# Designing a minibinder against HrpB4

The target is the bacterial type III secretion protein HrpB4 from Paraburkholderia, or possibly one domain of it.

Target sequence: MPRFATLPRPACAKVLRVTAAFARARSLRKVVSAAAHEKFARSIAPRVLCAVQRDRRGEHDDTDFGAALNVFDRADMTAAGLCLALHTIGDPNLRVLVQLRLPRTLARRAAHFTVGDMSARAARDLLDTAYTLAGGEPC

Starting binder sequence: DDDLVKFILNLKDDVLYYLKDKLSEGKLNNFTVRMTEDKDKLTLTIKIKDKDGSFTFKLSVDKGSVDIPKASKRKIELYDLFDDDDD

In silico complex, binder last:
Amino acid sequence: MPRFATLPRPACAKVLRVTAAFARARSLRKVVSAAAHEKFARSIAPRVLCAVQRDRRGEHDDTDFGAALNVFDRADMTAAGLCLALHTIGDPNLRVLVQLRLPRTLARRAAHFTVGDMSARAARDLLDTAYTLAGGEPC
Amino acid sequence: DDDLVKFILNLKDDVLYYLKDKLSEGKLNNFTVRMTEDKDKLTLTIKIKDKDGSFTFKLSVDKGSVDIPKASKRKIELYDLFDDDDD
Repeated sequence: MPRFATLPRPACAKVLRVTAAFARARSLRKVVSAAAHEKFARSIAPRVLCAVQRDRRGEHDDTDFGAALNVFDRADMTAAGLCLALHTIGDPNLRVLVQLRLPRTLARRAAHFTVGDMSARAARDLLDTAYTLAGGEPC
Repeated sequence: DDDLVKFILNLKDDVLYYLKDKLSEGKLNNFTVRMTEDKDKLTLTIKIKDKDGSFTFKLSVDKGSVDIPKASKRKIELYDLFDDDDD
């Protein structure tokens, strides 16, 4: 059972958004305006955004989700994070169970994304980093 | 096993919130959500009654194991309970 799925629903969604943020760290480093920072404060805490922007593992490797991803859209980021989390799970039954922790619309949105070249291990590293940083914190 | 227990307890809370909302909207007649505990497993039972009939879903987890319940006959119907969109 992935650890993010054991959290209350708001915290579960936040871990997924932070996971997607780490996957887009290069793009997020370009976010400098006060207005853009305010948008991210609604999705992830400013402390978490700063940690994502300083992370070096994805310096040149923004994940291509196979579809347009709006990094300013909370629902897109949660769905992208879910796509990454599902990529770490080989058991089809477990994939169904963890999707029950999110609204069906987000699960449907996640189905439009792919994680192409990313390994399951790389996706797990992002998810674990996000869990350690944001797990258990209320949004 | 703590993770699996946390998962199913939080899932119960999600289901309760959703079904209470649907009941207040008149979209179902009644529901029950029950968590029962045996020696070796924890079972979530969900019953829903609307104008079209009754639906029952059960999910069981083994408290002494990290194993995921087999999905041989686990009904897709629980996923359909959340088929209405709520962003």

All structures and binding outcomes here are computational predictions, and none has been measured.

## Mutant 1: F82->N

Changing F82->N in the binder's C-terminal loop is predicted to impair binding. F82 rests against target L100, whereas the asparagine mutant cannot be placed on the target with confidence. A small polar amide is probably a poor substitute for an aromatic ring beside leucine. F82 stays.

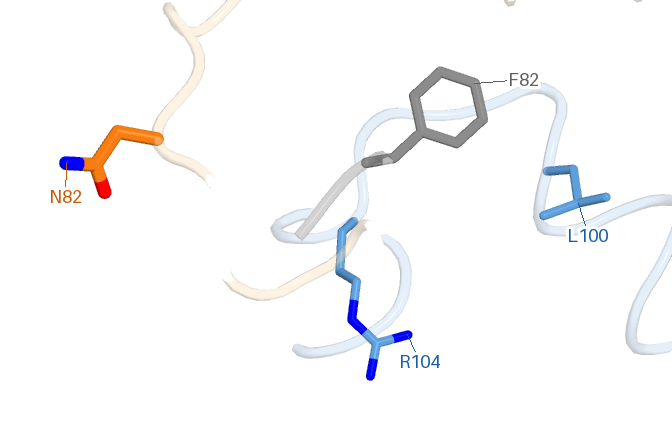
F82->N is overlaid on the earlier pose near target L100 and R104, with the old side chain gray, the new one orange and target residues blue. The close-ups each come from a single predicted structure, whose polar contacts are dashed; the text goes by what most predictions agree on, which may be fewer bonds.

## Mutant 2: N10->L, L59->V and D86->A

Together, N10->L, L59->V and D86->A are predicted to improve binding greatly. In binder helix 1, N10 hydrogen-bonds to the backbone of target T6, and leucine replaces that bond with packing against T6. In strand 3, valine keeps the contact L59 had with target L97. In the tail, alanine gives up D86's faint contact with target P103.

The pose shifts. Binder V66 now lies against target N93 and bonds to it through its backbone, and binder K73 also hydrogen-bonds to N93. Meanwhile, binder D3, L78 and Y79 leave target T6, L100 and R104, respectively. The more hydrophobic helix face and new bonds may explain the gain, but no single change can be credited. This becomes the best design so far.

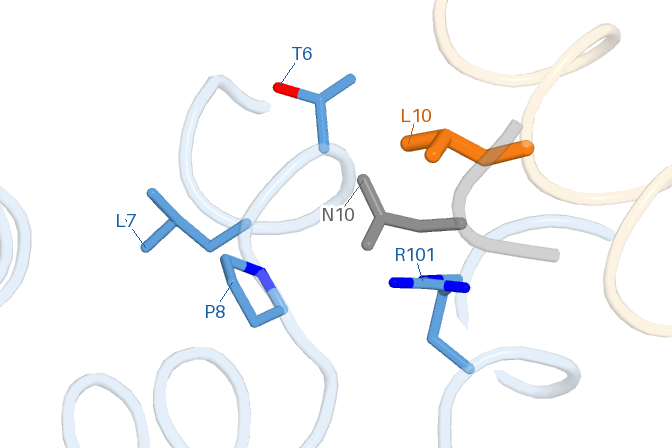
N10->L is shown with target T6, L7, P8 and R101.

## Mutant 3: K6->I

With K6->I in helix 1, predicted binding is much weaker. K6 lies against target T6, and the mutant has no reliable docked position. Lysine's flexible chain may cover the threonine while leaving its charge in water, which a short, branched isoleucine cannot imitate. K6 is retained.

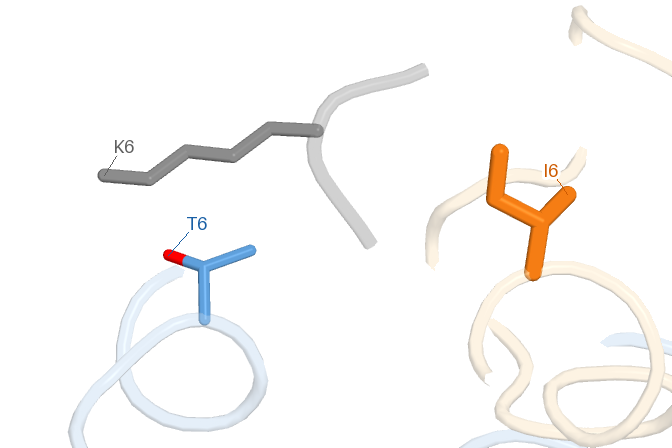
K6->I is overlaid on the earlier pose beside target T6.

## Mutant 4: K41->Q and D80->K

The pair K41->Q and D80->K is disfavored by the calculation. Position 41, in strand 2, has no lasting contact in either form. Binder loop residue D80 touches target R104 and forms a salt bridge with R108; lysine keeps the former contact but loses the bridge. A positive charge beside these arginines is the likely problem, although it is not tested alone. Neither change is kept.

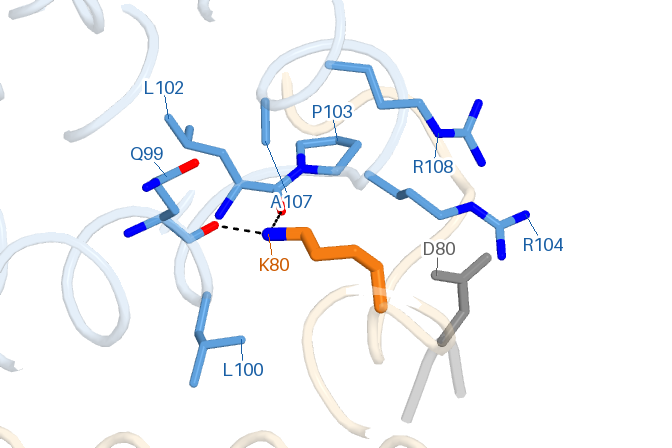
D80->K is shown near target L100, P103, R104 and R108.

## Mutant 5: D85->L

The tail change D85->L gives a better predicted binder. Aspartate only grazes target P103, while leucine settles against both P103 and A13, a nonpolar patch that plausibly suits it better than a carboxylate. Binder L11 and F82 also gain contact with target R101. Binder D80 trades its R108 salt bridge for a hydrogen bond to the R104 backbone. L85 joins the best design so far.

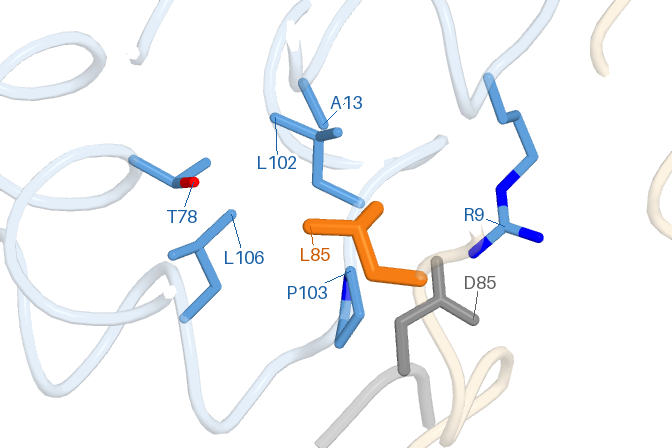
D85->L is shown near target R9, A13 and P103, with the old binder overlaid on the new pose.

## Mutant 6: D3->G and P69->N

Combining D3->G in helix 1 with P69->N in a loop is predicted to impair binding. D3 contacts target M1, but glycine merely brushes M1 and T6. Position 69 has no persistent contact either way.

The pose moves, separating binder F7 from target V98, and binder L10 and L11 from R101. New contacts, including a salt bridge from binder D14 to target R9, apparently do not compensate. Adding glycine and removing proline could each loosen the binder. Both changes are dropped.

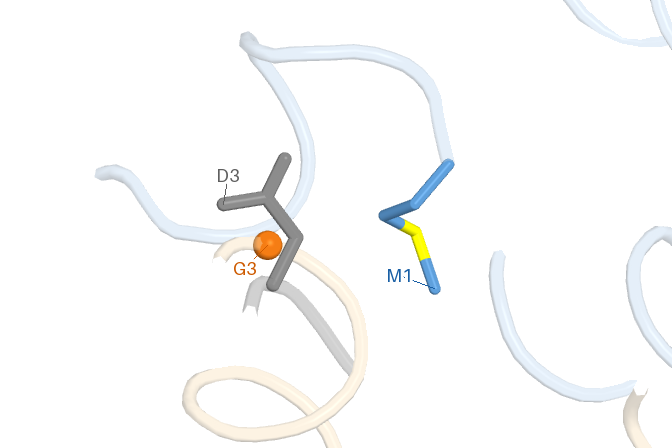
D3->G is shown beside target M1.

## Mutant 7: S54->N and K75->N

Predicted binding is weaker with S54->N and K75->N. Neither original residue, in strand 3 and helix 2 respectively, holds the target, and only N75 comes to graze it, at V96. Binder F7 again loses target V98, and binder L10 and L11 lose R101. The changed residues' own contacts do not explain these losses, and the pair is set aside.

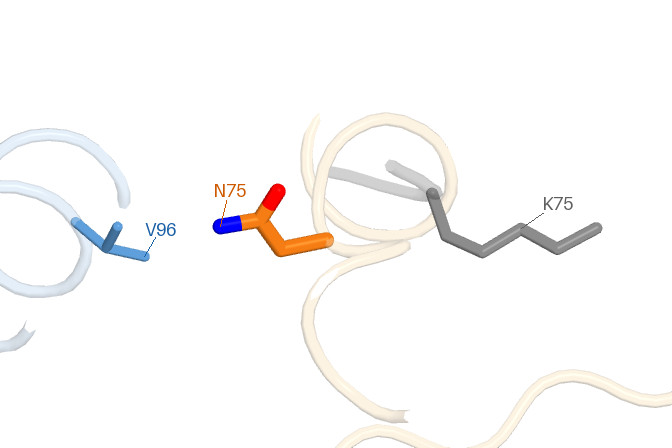
K75->N is shown beside target V96.

## Mutant 8: D80->E, F82->I and D87->E

The C-terminal changes D80->E, F82->I and D87->E make a much poorer predicted binder. E80 forms a salt bridge with target R104, replacing D80's packing and its bond to that residue's backbone. F82 spans target R9, L100 and R101, but isoleucine only skims R9. D87 forms salt bridges with target R17 and R74, which glutamate does not maintain.

Binder L10 and L11 also lose R101, and L11 loses L100. Preserving charge or hydrophobicity seems insufficient when shape and reach change, though the blame cannot be divided. None of the changes is kept.

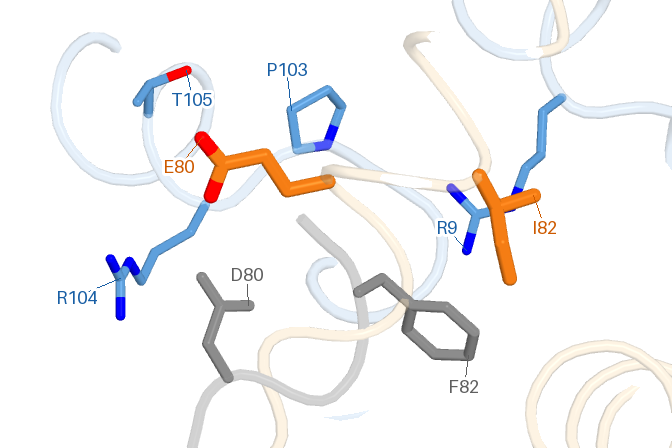
F82->I and D80->E are shown near target R9, P103 and R104, with the old binder overlaid on the new pose.

## Mutant 9: L9->K

The helix 1 change L9->K is disfavored by the calculation. Neither side chain engages the target, yet contacts disappear from binder D3 to target M1, from L11 to R101, and from D80 to the R104 backbone. Leucine may help support the helix within the binder, an indirect role that these contacts cannot establish. L9 stays.

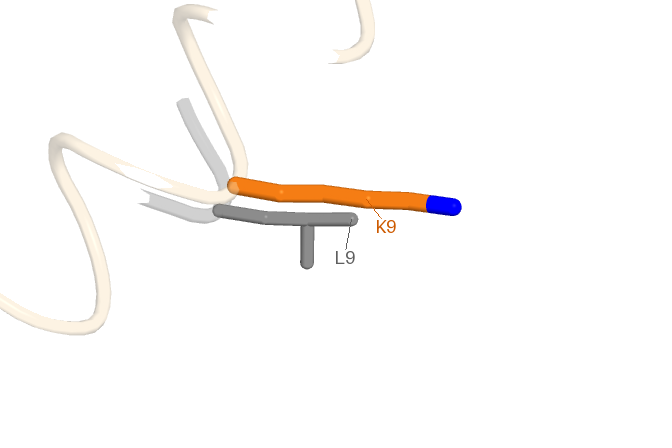
L9->K is shown, with no target residue close enough to draw.

## Mutant 10: M35->L and G64->K

M35->L in strand 1 and G64->K in a loop are predicted to impair binding severely. Neither position has a stable target contact before or after. Elsewhere, binder L11, F57 and K73 lose target R101, L100 and N93, while binder L78 and Y79 move onto L100 and D14 pairs with R9. Altered internal packing or loss of a glycine-dependent turn might be responsible. The pair is discarded.

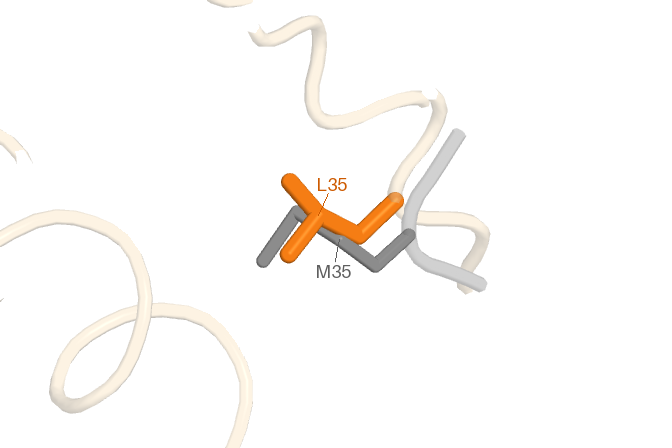
M35->L is shown, with no target residue within drawing range.

## Mutant 11: L28->I and D80->K

With the loop changes L28->I and D80->K, predicted binding is far weaker. Position 28 makes no regular target contact in either form. K80 gives up both the packing and the hydrogen bond that D80 makes with target R104. Binder L10 and L11 lose R101, and K73 loses N93. As in mutant 4, charge repulsion is plausible, but the accompanying change may contribute. Neither is carried forward.

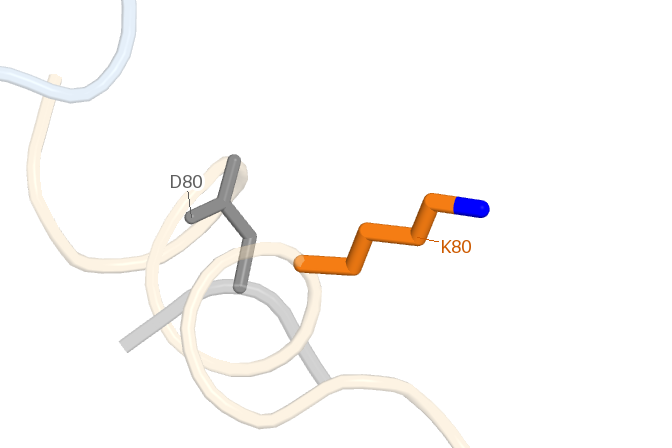
D80->K is shown with the old binder overlaid on the new pose and no target residue near enough to draw.

## Mutant 12: V59->L and I76->Y

The calculation strongly disfavors V59->L with I76->Y. The restored L59 contacts target L97, as valine does. In helix 2, however, I76 fits against target L100 and R104, and tyrosine holds neither. The pose shifts, bringing binder L78 and Y79 onto L100 and breaking the hydrogen bonds from binder K73 and D80. Tyrosine may be too bulky here, although L59 could also affect the fit. V59 and I76 remain.

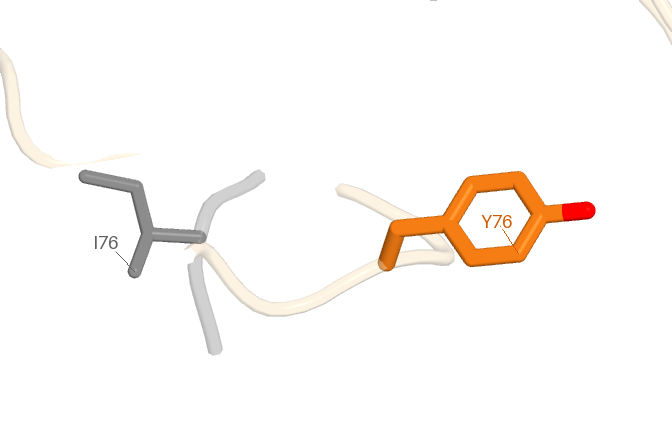
I76->Y is shown with the old binder overlaid on the new pose and no target residue in drawing range.

## Mutant 13: Y17->D

Y17->D in helix 1 yields a poorer predicted binder. Neither residue has a sustained target contact, but binder L11 loses target R101, D80 loses its bond to R104, and F82 loses R9. Aspartate forms helices poorly and cannot replace a ring's packing, so the effect may arise within the binder. Y17 is retained.

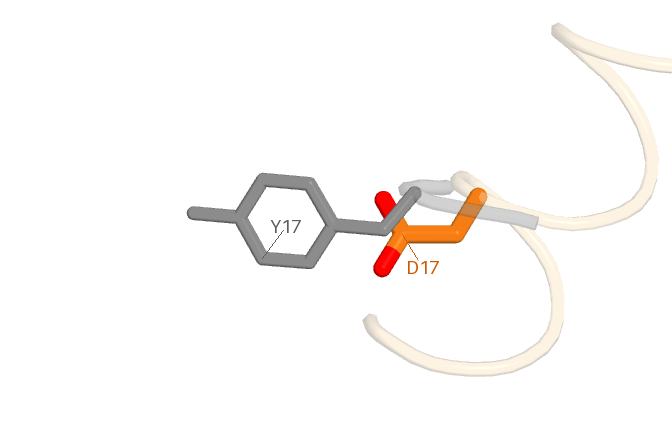
Y17->D is shown, with no target residue close enough to include.

## Mutant 14: Y79->M

The loop change Y79->M is predicted to impair binding sharply. Tyrosine only just reaches target R104, whereas methionine lies against L100. Despite that seemingly suitable hydrophobic pairing, binder L10 and L11 lose target R101, and D80 loses its bond to the R104 backbone. The new contact may come at the expense of the wider fit. Y79 stays.

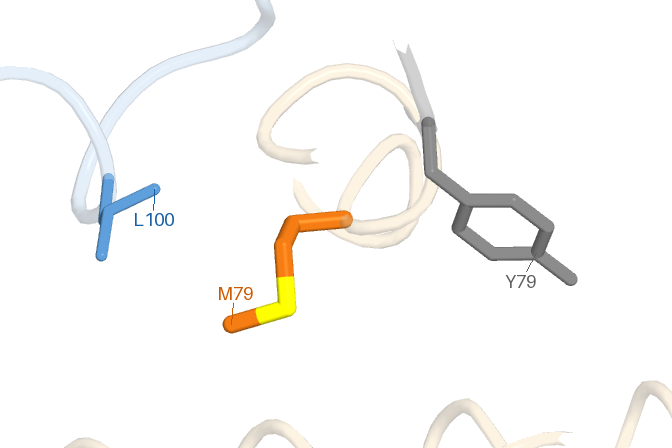
Y79->M is shown beside target L100, with the old binder overlaid on the new pose.

## Mutant 15: D1->S and K75->N

Predicted binding is stronger with D1->S at the N-terminus and K75->N in helix 2. Neither position holds the target before or after. Binder D80 regains its salt bridge to target R108 while losing its bond to the R104 backbone, and binder F57 leaves L100. These contacts offer no clear explanation. Because K75->N also appears in the disfavored mutant 7, it cannot be assumed helpful alone. Both changes enter the best design so far.

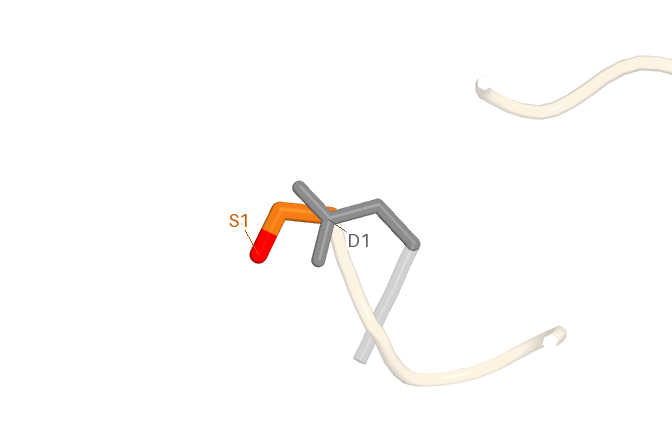
D1->S is shown, with no target residue near enough to draw.

## Mutant 16: L81->M and D84->Y

The loop changes L81->M and D84->Y produce a far poorer predicted binder. Position 81 has no consistent target contact in either form. D84 hydrogen-bonds through its backbone to target R9, and Y84 loses this link. The pose shifts, with binder L11, K73 and I76 losing target R101, N93 and L100 despite new contacts elsewhere. Since tyrosine has the same backbone groups, a change in loop shape is a plausible cause. Neither change is kept.

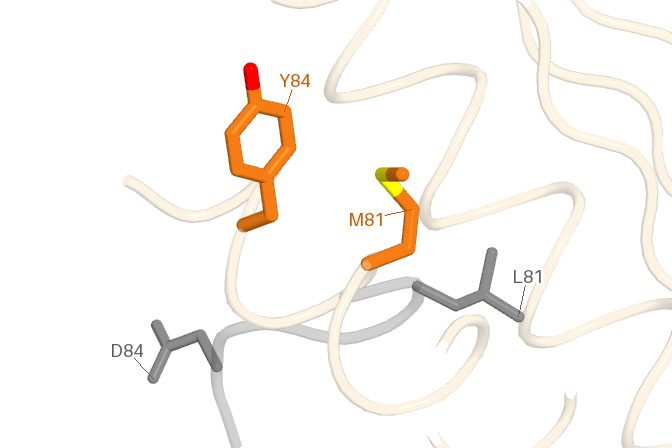
D84->Y and L81->M are shown with the old binder overlaid on the new pose and no target residue within drawing range.

## The final design

Mutant 15 is the best overall, carrying D1->S, N10->L, L59->V, K75->N, D85->L and D86->A. Its interface is modelled with confidence, and its predicted binding is much stronger than that of the starting design.

Final binder sequence: SDDLVKFILLLKDDVLYYLKDKLSEGKLNNFTVRMTEDKDKLTLTIKIKDKDGSFTFKVSVDKGSVDIPKASKRNIELYDLFDDLAD

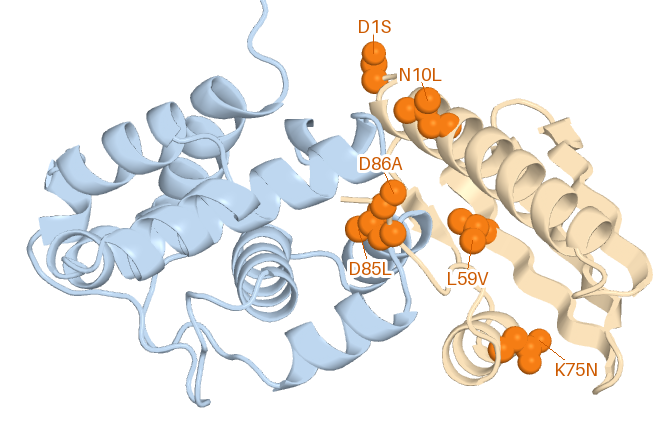
The final complex shows the target in pale blue and the binder in pale orange, with side chains that differ from the start as orange spheres.

## What this target wants from a binder

The predictions favor hydrophobic coverage of the target helix bearing L97, L100 and R101. The binder supplies aromatic F7 and F82 and aliphatic L10, L11, V59, V66 and I76. Contact between L11 and target R101 is lost in many disfavored mutants. At the edges, the calculation prefers leucine at binder position 85, against target A13 and P103, and lysine over isoleucine at position 6, against target T6.

Polar contacts surround this packing. Binder D14, E77, D80 and D87 pair with target R101, R104, R108 and R74, respectively, suggesting a need for well-placed acidic side chains. Binder K73 and the V66 backbone hydrogen-bond to target N93, and the D84 backbone to R9.

The predictions argue against replacing the F82 ring with asparagine or putting methionine at 79. With less certainty, since they come with other changes, lysine at 80, isoleucine at 82 and tyrosine at 76 or 84 are also worth avoiding. Positions without a target contact need care too: the calculation favors keeping L9 and Y17 over introducing the charged residues tried there.